# Fitting a nanobody to a Nitrospira response regulator

The site on this response regulator from Nitrospira posed a familiar chemical problem. Its helices and strands placed greasy side chains close to charged and polar ones, so a binder had to cover the former without stripping water from the latter and offering nothing in return. Every binding label here rests on an assessment of predicted structures, so structures and outcomes alike were computed and never measured.

Target sequence: MSIPSVFVVDDDEVVRLNIGKKLSRLHCSVRAFESGEALMEFLRDYRDEPDVILVDYKMGGMNGVETLQAIRKFSSVPAIIFTAYEGRIDPQEIKEIGNCEVMIKTVDLHNLSHMVNGVMALRNLRKVDCWVDTGGLPT

Starting nanobody sequence: QVQLVESGGGLVQAGGSLRLSCAASGSTSSMILMGWYRQAPGKQRELVAAIGFVGMTGYADSVKGRFTLSRDNAKNTVYLQMNSLKPEDTAVYYCNVLGGDPYWGQGTQVTVSS

The two are predicted to dock like this:
């Protein structure tokens, strides 16, 4: 299995670096972005998508939901929105983004390992265009 | 700690259907990505279907179009509807958190006769 490629988006430098270090210990190829705008510029300029995007919910500028909504105009790449508070995100809003899940933000290596392995296992199962219901897709 | 109990297995003829349930109790905060695994005698356990908290699903090629996964978050329960069953689907089926090493339950036996 190839090394998982993970993009991390968080406007808090300390959190971004800590998550990046932990993902690297889990043998992931990690690229970090300080904002949704920076991620959007990178994806527009380069055709190299990650296996999964981890994006903070609360950010200055574009928040995590707004960032993923913009990305969905051109990519179905799997994403997980991190939130400090489980109850602040409307599950229906996340479902409408498509190919997206939500998780309580953690730097605990045990929980991060489960998340990365779980996302990789789910990605390996999905061979169709996206998880989003676009009509006519087999599921 | 989350506790997972599989049920709904049984003996069925080829072409038949079964619905498996995975009921969770205890601390369920880790139940974001859930999967059904199966293990046939002498084989390694394999992931066959997975579902996210908001209901996104993925399926192994061997079961696509025949198995449908759903979840009821209010009941902390995940369901696997298995249709058009084949003898090669015979296995013990387990549910678990995706990608982790939590406790495996006893599973539920599915036997498909020709």
């Amino acid at each position: 299995m190839s090394i998982p490629s993970v993009f991390v988006v968080d406007d808090d430098e300390v959190v971004r670096l800590n998550i990046g270090k932990k993902l690297s210990r889990l043998h992931c190829s990690v690229r970090a972005f300080e904002s949704g705008e920076a991620l959007m510029e990178f994806l527009r300029d380069y055709r190299d998508e990650p296996d999964v995007i981890l994006v903070d919910y609360k950010m200055g500028g574009m928040n995590g939901v707004e960032t993923l909504q913009a990305i969905r105009k051109f990519s179905s790449v799997p994403a997980i929105i991190f939130t400090a508070y489980e109850g602040r995100i409307d599950p229906q809003e996340i479902k409408e983004i498509g190919n997206c899940e939500v998780m309580i933000k953690t730097v605990d290596l045990h929980n991060l390992s489960h998340m990365v392995n779980g996302v990789m296992a789910l990605r390996n199962l999905r061979k169709v265009d996206c998880w989003v219901d676009t009509g006519g897709l087999p599921t | 700690q989350v506790q997972l109990v599989e049920s709904g297995g049984g003996l069925v003829q080829a072409g038949g259907s079964l619905r498996l349930s995975c009921a969770a109790s205890g601390s369920t905060s880790s139940m974001i990505l859930m999967g059904w695994y199966r293990q046939a005698p002498g084989k390694q356990r394999e992931l066959v279907a997975a579902i996210g908290f908001v209901g996104m699903t993925g399926y192994a090629d061997s079961v696509k179009g025949r198995f449908t996964l759903s979840r009821d978050n209010a009941k902390n329960t995940v369901y696997l509807q298995m249709n058009s069953l084949k003898p090669e689907d015979t296995a013990v089926y387990y549910c678990n958190v995706l990608g982790g090493d939590p406790y495996w339950g006893q599973g539920t036996q599915v036997t498909v006769s020709s």

Residues are numbered sequentially along each chain, without a standard antibody scheme. Of the binder's three variable loops, CDR1 and CDR3 initially lay against a target helix around G118, while CDR2 met the strand around the target's E101. Each variant was made from the best design so far, the current lead, and compared with it. All mutations were in the binder.

## CDR2 and the helical face

The first variant carried A50F. The original alanine, in CDR2, only grazed the target's L122 and L125. Binding was predicted to weaken relative to the starting design, which remained the current lead. No reliable pose emerged, so there were no new contacts to interpret. A ring beside leucines is chemically reasonable, but it may have been hard to accommodate in this arrangement.

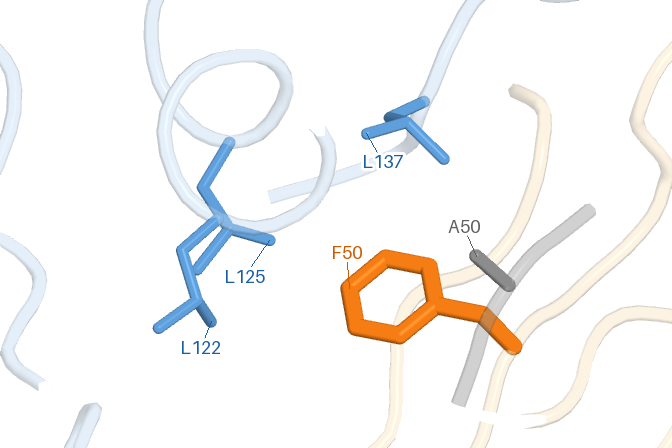
A50F near the target's L122, L125 and L137, with the old side chain in gray, the new one in orange and target residues in blue. Only one of the repeated predictions is pictured each time, with dashes for its possible hydrogen bonds; the text counts only contacts that most of the models share.

The next variant combined L33Q, F53L and D101E. In CDR1, L33 had packed against the target's G118 and V119. F53 in CDR2 had a backbone hydrogen bond to the target's E101, and the binder's D101 in CDR3 brushed the target's H114. As far as binding went, the combination was predicted to be detrimental, and it was dropped. Again the complex could not be modelled with confidence. A polar amide on a nonpolar patch makes L33Q a suspect, although it was never tested alone.

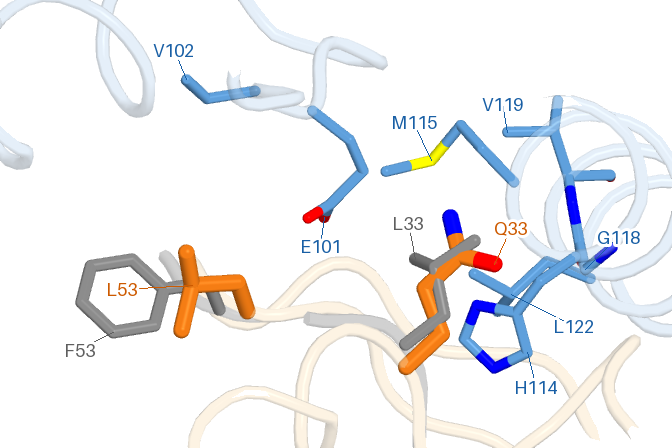
L33Q and F53L, with target residues including E101, V102, G118 and V119.

T57S removed a methyl group from a CDR2 residue that had a backbone hydrogen bond to the target's R126. With this mutation, affinity was expected to increase, and the variant became the current lead. Serine kept that bond while the pose shifted. In CDR1, S30 gained a backbone hydrogen bond to the target's E86, and M31 packed against the target's E86 and V102. Since the gains lay away from the mutation, losing the branch may have let the whole binder settle differently.

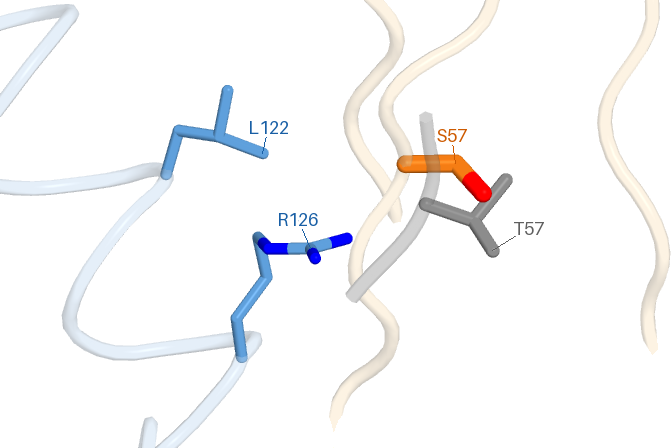
T57S beside the target's L122 and R126.

G99N added a side chain in CDR3, where glycine had skimmed the target's H114, N117 and G118. The prediction was that it weakened binding, so glycine stayed. Asparagine made only glancing contact with the target's M103, H114, M115 and G118. Meanwhile the binder's F53 lost its packing on the target's V102, and L98 lost the target's L122. The amide probably disturbed its neighbors without finding a partner of its own.

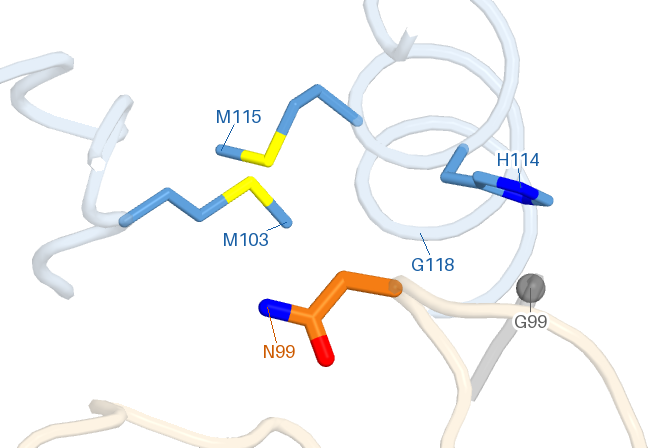
G99N near the target's M103, H114, M115 and G118, with the old binder laid onto the new pose.

## The R126 rim and the neighboring helix

F53Y, S57T and G99Y came together. F53 had packed on the target's P91 and V102 alongside its backbone bond to E101, S57 had bonded to the target's R126, and G99 had lain lightly against the helix. The computed call was greatly weakened binding, and the current lead stood. In a shifted pose, Y53 kept P91 and E101 but lost V102, T57 only brushed R126, and Y99 hardly reached the target's N111 and H114. CDR1 also lost its contacts with the target's E86 and V119. Restoring threonine reversed an earlier gain, but the blame could not be divided among the mutations.

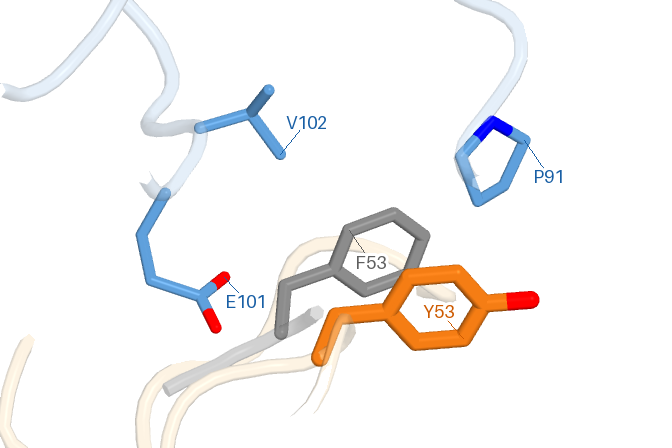
F53Y with the target's P91, E101 and V102.

G58R replaced a CDR2 glycine that had made slight contact with the target's L122, L125 and R126. For binding, this was predicted to be detrimental, and it was not kept. The arginine hydrogen-bonded to the target's N99 and packed along L125, R126 and K127. As the pose moved, the binder's D61 gained a salt bridge to R126, and I32 and V97 gained packing, but S30 and M31 lost their hold on the target's E86 and V102. Those losses, or a positive charge placed beside R126 and K127, may have outweighed the gains. An attractive new contact has to be judged with everything it displaces.

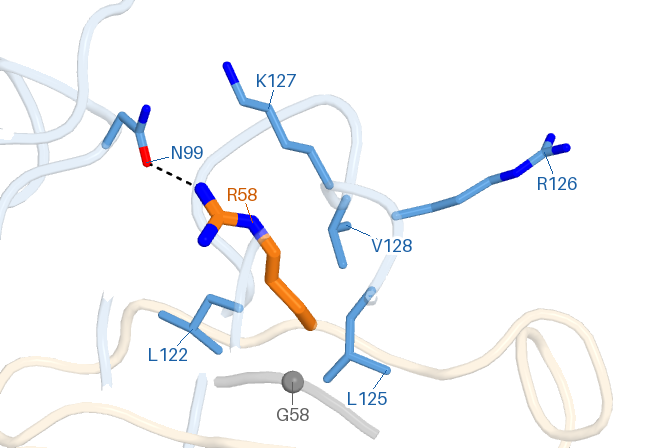
G58R among target residues including N99, L125, R126 and K127.

Another variant joined A50W, S57Y and D101H. A50 had just reached the target's L122 and L125, S57 had its backbone bond to R126, and the binder's D101 grazed the target's H110 and H114. Affinity was expected to fall, leaving the current lead in place. Tryptophan did pack on both leucines, so a large ring could fit once the pose shifted. However, Y57 had no stable contact and H101 only brushed H114. The binder's framework residue L47 lost the target's L125, M56 lost R126, and S30 lost its backbone bond to E86. The added bulk may have cost more packing than it supplied.

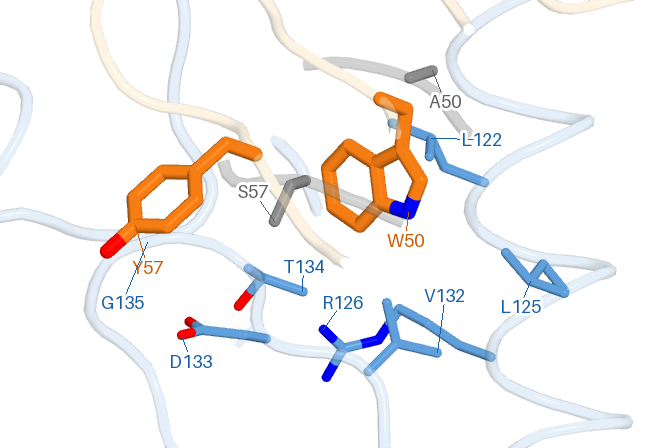
A50W and S57Y, with target residues including L122, L125 and R126.

L33V shortened a leucine that had packed on the target's M103, G118, V119 and L122. The modelling suggested weaker binding, and leucine was retained. Valine reached only G118 and L122. The binder also lost S30's backbone bond to the target's E86, F53's packing on P91 and L98's on L122. Because both side chains are nonpolar, this comparison pointed to reach and shape as the likely reasons.

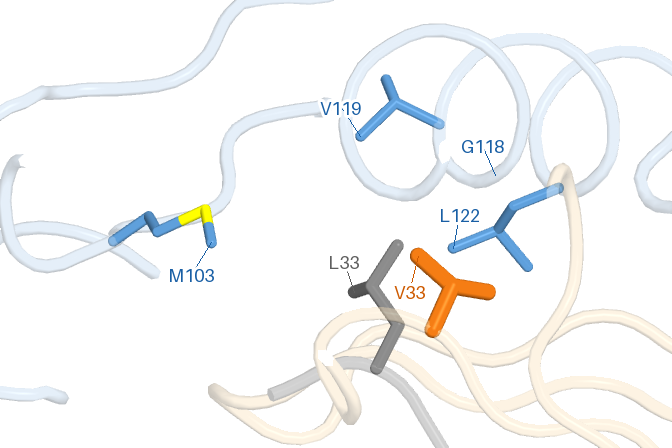
L33V against the target's M103, G118, V119 and L122.

## The E101 strand and the CDR3 edge

S30N, G52V and G100N changed all three loops. S30 had hydrogen-bonded to the target's E86, while the binder's G52 and G100 lightly touched the target's E101 and H114, respectively. Predicted binding was much weaker than that of the current lead, which was kept. No trustworthy pose was found. Glycine permits tight approaches and backbone angles that other residues resist, so either glycine replacement could have been costly.

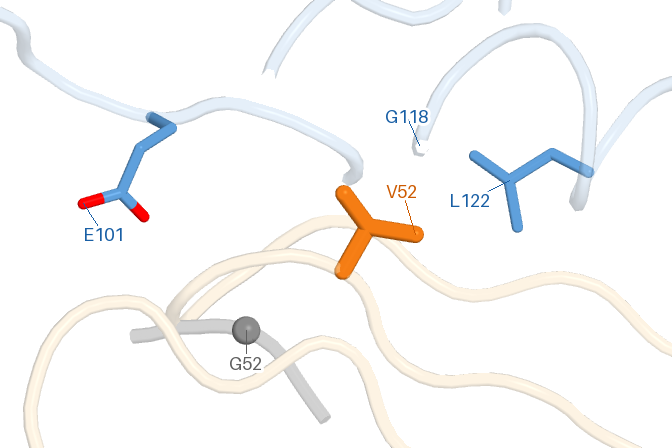
G52V near the target's E101, G118 and L122.

V54K, M56K and G100S followed. V54 had packed on the target's P91, I94 and E101, and M56 on N99, C100, E101, L122 and R126. Both had backbone bonds to E101, while the binder's G100 brushed the target's H114. This set was predicted to be strongly detrimental and was discarded. Its pose was too uncertain to read. Lysines might seem suited to a nearby glutamate, but they probably brought charge into places that favored nonpolar packing, close to the target's own K95 and R126.

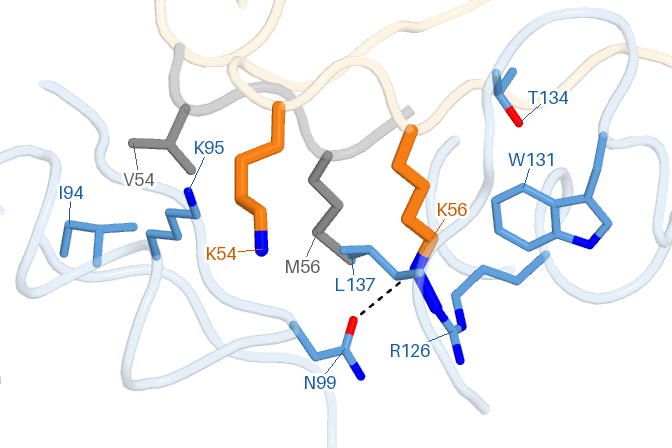
V54K and M56K, with target residues including I94, K95, N99 and R126.

D101G removed a CDR3 side chain that had only grazed the target's H110 and H114. Affinity was predicted to decrease, so aspartate stayed. Glycine made no lasting contact. The binder's L47 gained packing on the target's A121, but F53 lost P91 and V102, and S30 lost its backbone bond to E86. The aspartate may have steadied the loop, though its faint contacts did not explain the result.

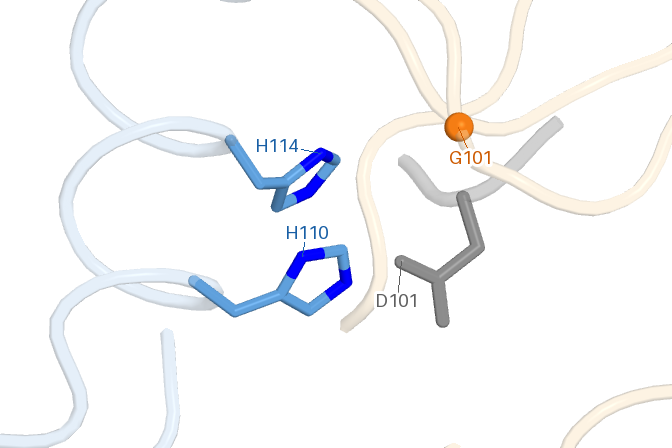
D101G near the target's H110 and H114.

V54I lengthened the CDR2 valine that lay on the target's P91, I94 and E101. The computed verdict was stronger binding, and this became the current lead, with S57 carried along. Isoleucine packed on the target's I94, K95 and V102 and kept the backbone bond to E101. The pose shifted, with the binder's I32 gaining the target's E101 and M115, and L33 also gaining M115. S30 and M31 gave up their contacts with E86 and V102. The extra carbon probably filled this nonpolar patch better, and the E86 contacts evidently were dispensable in the models.

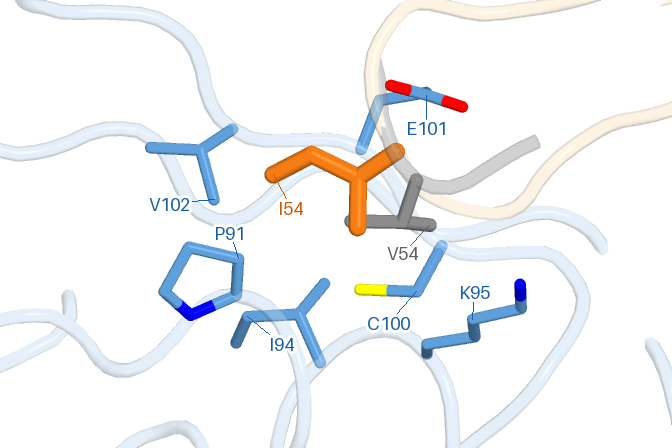
V54I with target residues including P91, I94, K95, E101 and V102.

## CDR1 and the CDR2 turn

I32M exchanged a branched CDR1 side chain, packed on the target's E101 and M115, for a flexible one. Modelled binding weakened relative to the current lead, and the variant was set aside. Methionine found no steady contact. The binder's M31 gained the target's I89 and V102, and L33 traded M115 for M103, but L47 lost A121 and M56 lost P78. In this setting, the more mobile side chain apparently failed to hold the loop as isoleucine had.

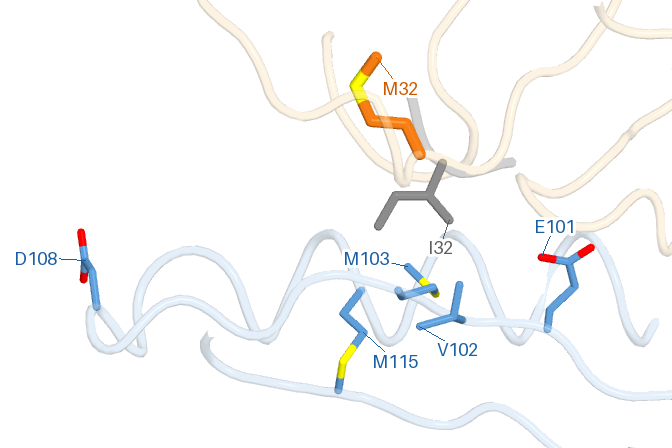
I32M near target residues including E101, M103 and M115.

I32M then appeared with S30V and F53R. In the current lead, S30 had no stable target contact, I32 lay on the target's E101 and M115, and F53 had its backbone bond to E101. For binding, the trio was predicted to be highly beneficial, and all three were carried into the new current lead. V30 packed on the target's H114, and M32 on I80, E101 and M115. R53 kept the backbone bond, with no salt bridge seen. The binder's S29 gained a hydrogen bond to the target's N111, while L33 lost M115. Valine may have anchored CDR1 so that methionine could reach inward, but no single mutation could be credited. Methionine's value seemed to depend on its company.

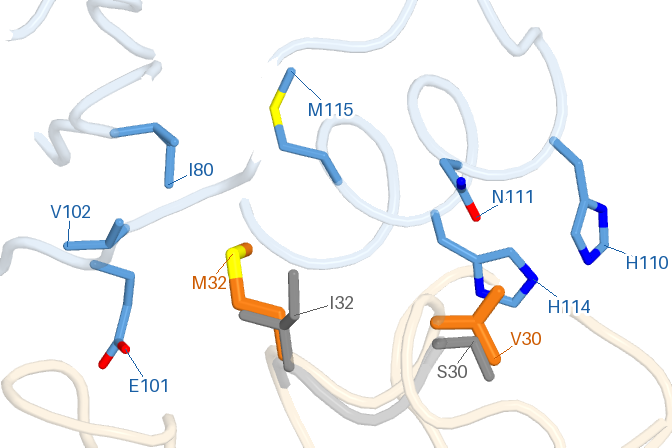
S30V and I32M, with target residues including I80, E101, N111, H114 and M115.

S57E altered a serine that by then only brushed the target's L122 and R126. Affinity was expected to stay about the same, and the current lead kept serine. Glutamate had a backbone hydrogen bond to R126 but formed no salt bridge. Opposite charges near an interface's edge often remain well hydrated, which could explain the lack of gain.

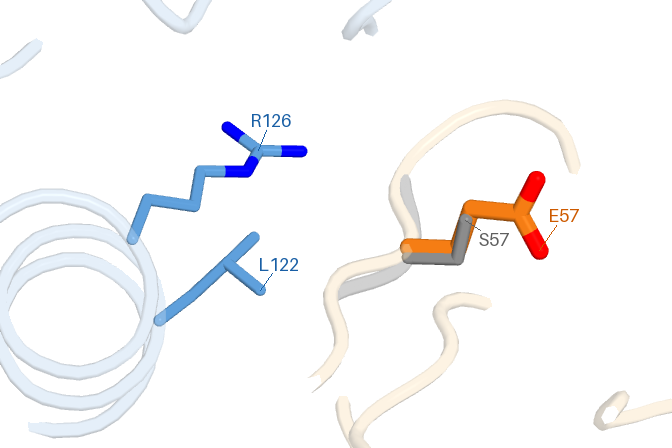
S57E beside the target's L122 and R126.

I54W, M56N and L98S were tried together. I54 had packed on the target's P91, I94, K95 and V102, and M56 on P78, N99, C100, E101 and L122, both with backbone bonds to E101. L98 had covered the target's G118, A121 and L122. The prediction was a large loss of binding, and the current lead was retained. W54 packed on I94, E101 and V102 but lost the backbone bond. N56 hydrogen-bonded to the target's N99, C100 and E101, while S98 merely grazed H114. The binder's G55 lost its backbone bonds to that same strand. The new polar contacts probably could not repay the lost backbone pairing and nonpolar cover.

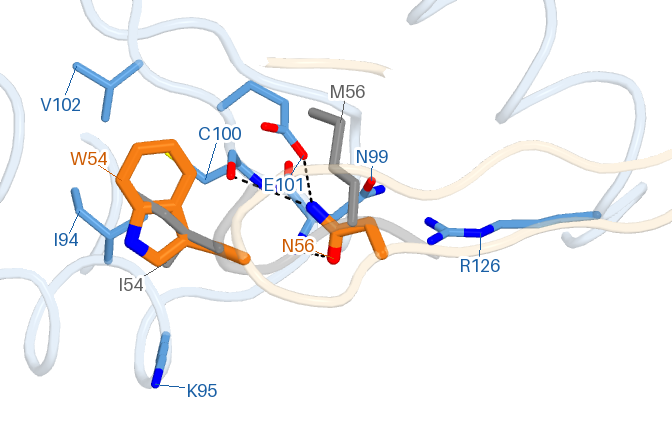
I54W and M56N, with target residues including I94, N99, C100, E101 and V102.

## What the target wants from a binder

The best design carried S30V, I32M, F53R, V54I and T57S. It was predicted to bind far better than the start, with a confidently modelled interface.

Final nanobody sequence: QVQLVESGGGLVQAGGSLRLSCAASGSTSVMMLMGWYRQAPGKQRELVAAIGRIGMSGYADSVKGRFTLSRDNAKNTVYLQMNSLKPEDTAVYYCNVLGGDPYWGQGTQVTVSS

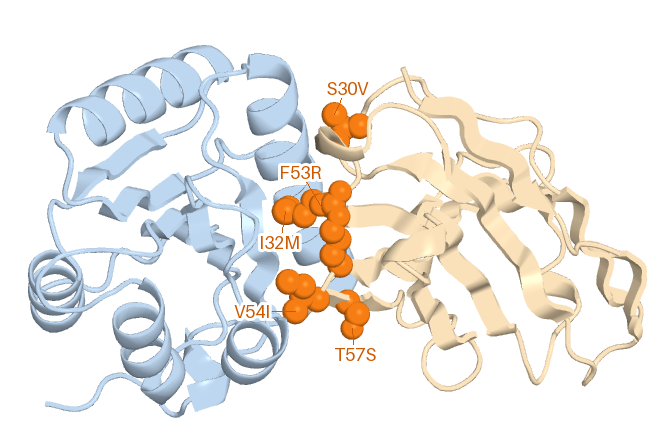
The whole final complex, with the target in pale blue, the binder in pale orange and the side chains that differ from the start as orange spheres.

The predictions favored backbone hydrogen bonds from binder positions 53 to 56 to the target's N99–E101 stretch, flanked by nonpolar packing. That meant isoleucine at 54 against the target's P91, I94, K95 and V102, glycine at 55, and methionine at 56 spanning the strand and L122. On the helix, they favored leucines at binder positions 33 and 98 over the target's G118, V119, A121 and L122, with L47 on L125. V30 on the target's H114 and M32 reaching I80 and M115 were favored as a package with R53. Serine or glutamate served at 57, and the binder's D101 was worth keeping, ending with a hydrogen bond to the target's H114.

The predictions argued against shortening L33, putting large rings at 50, or replacing the binder's glycines at 58 and 99. Variants with polar or charged side chains at 33, 54, 56 or 98 also fared poorly, although those mutations were only tested in combination.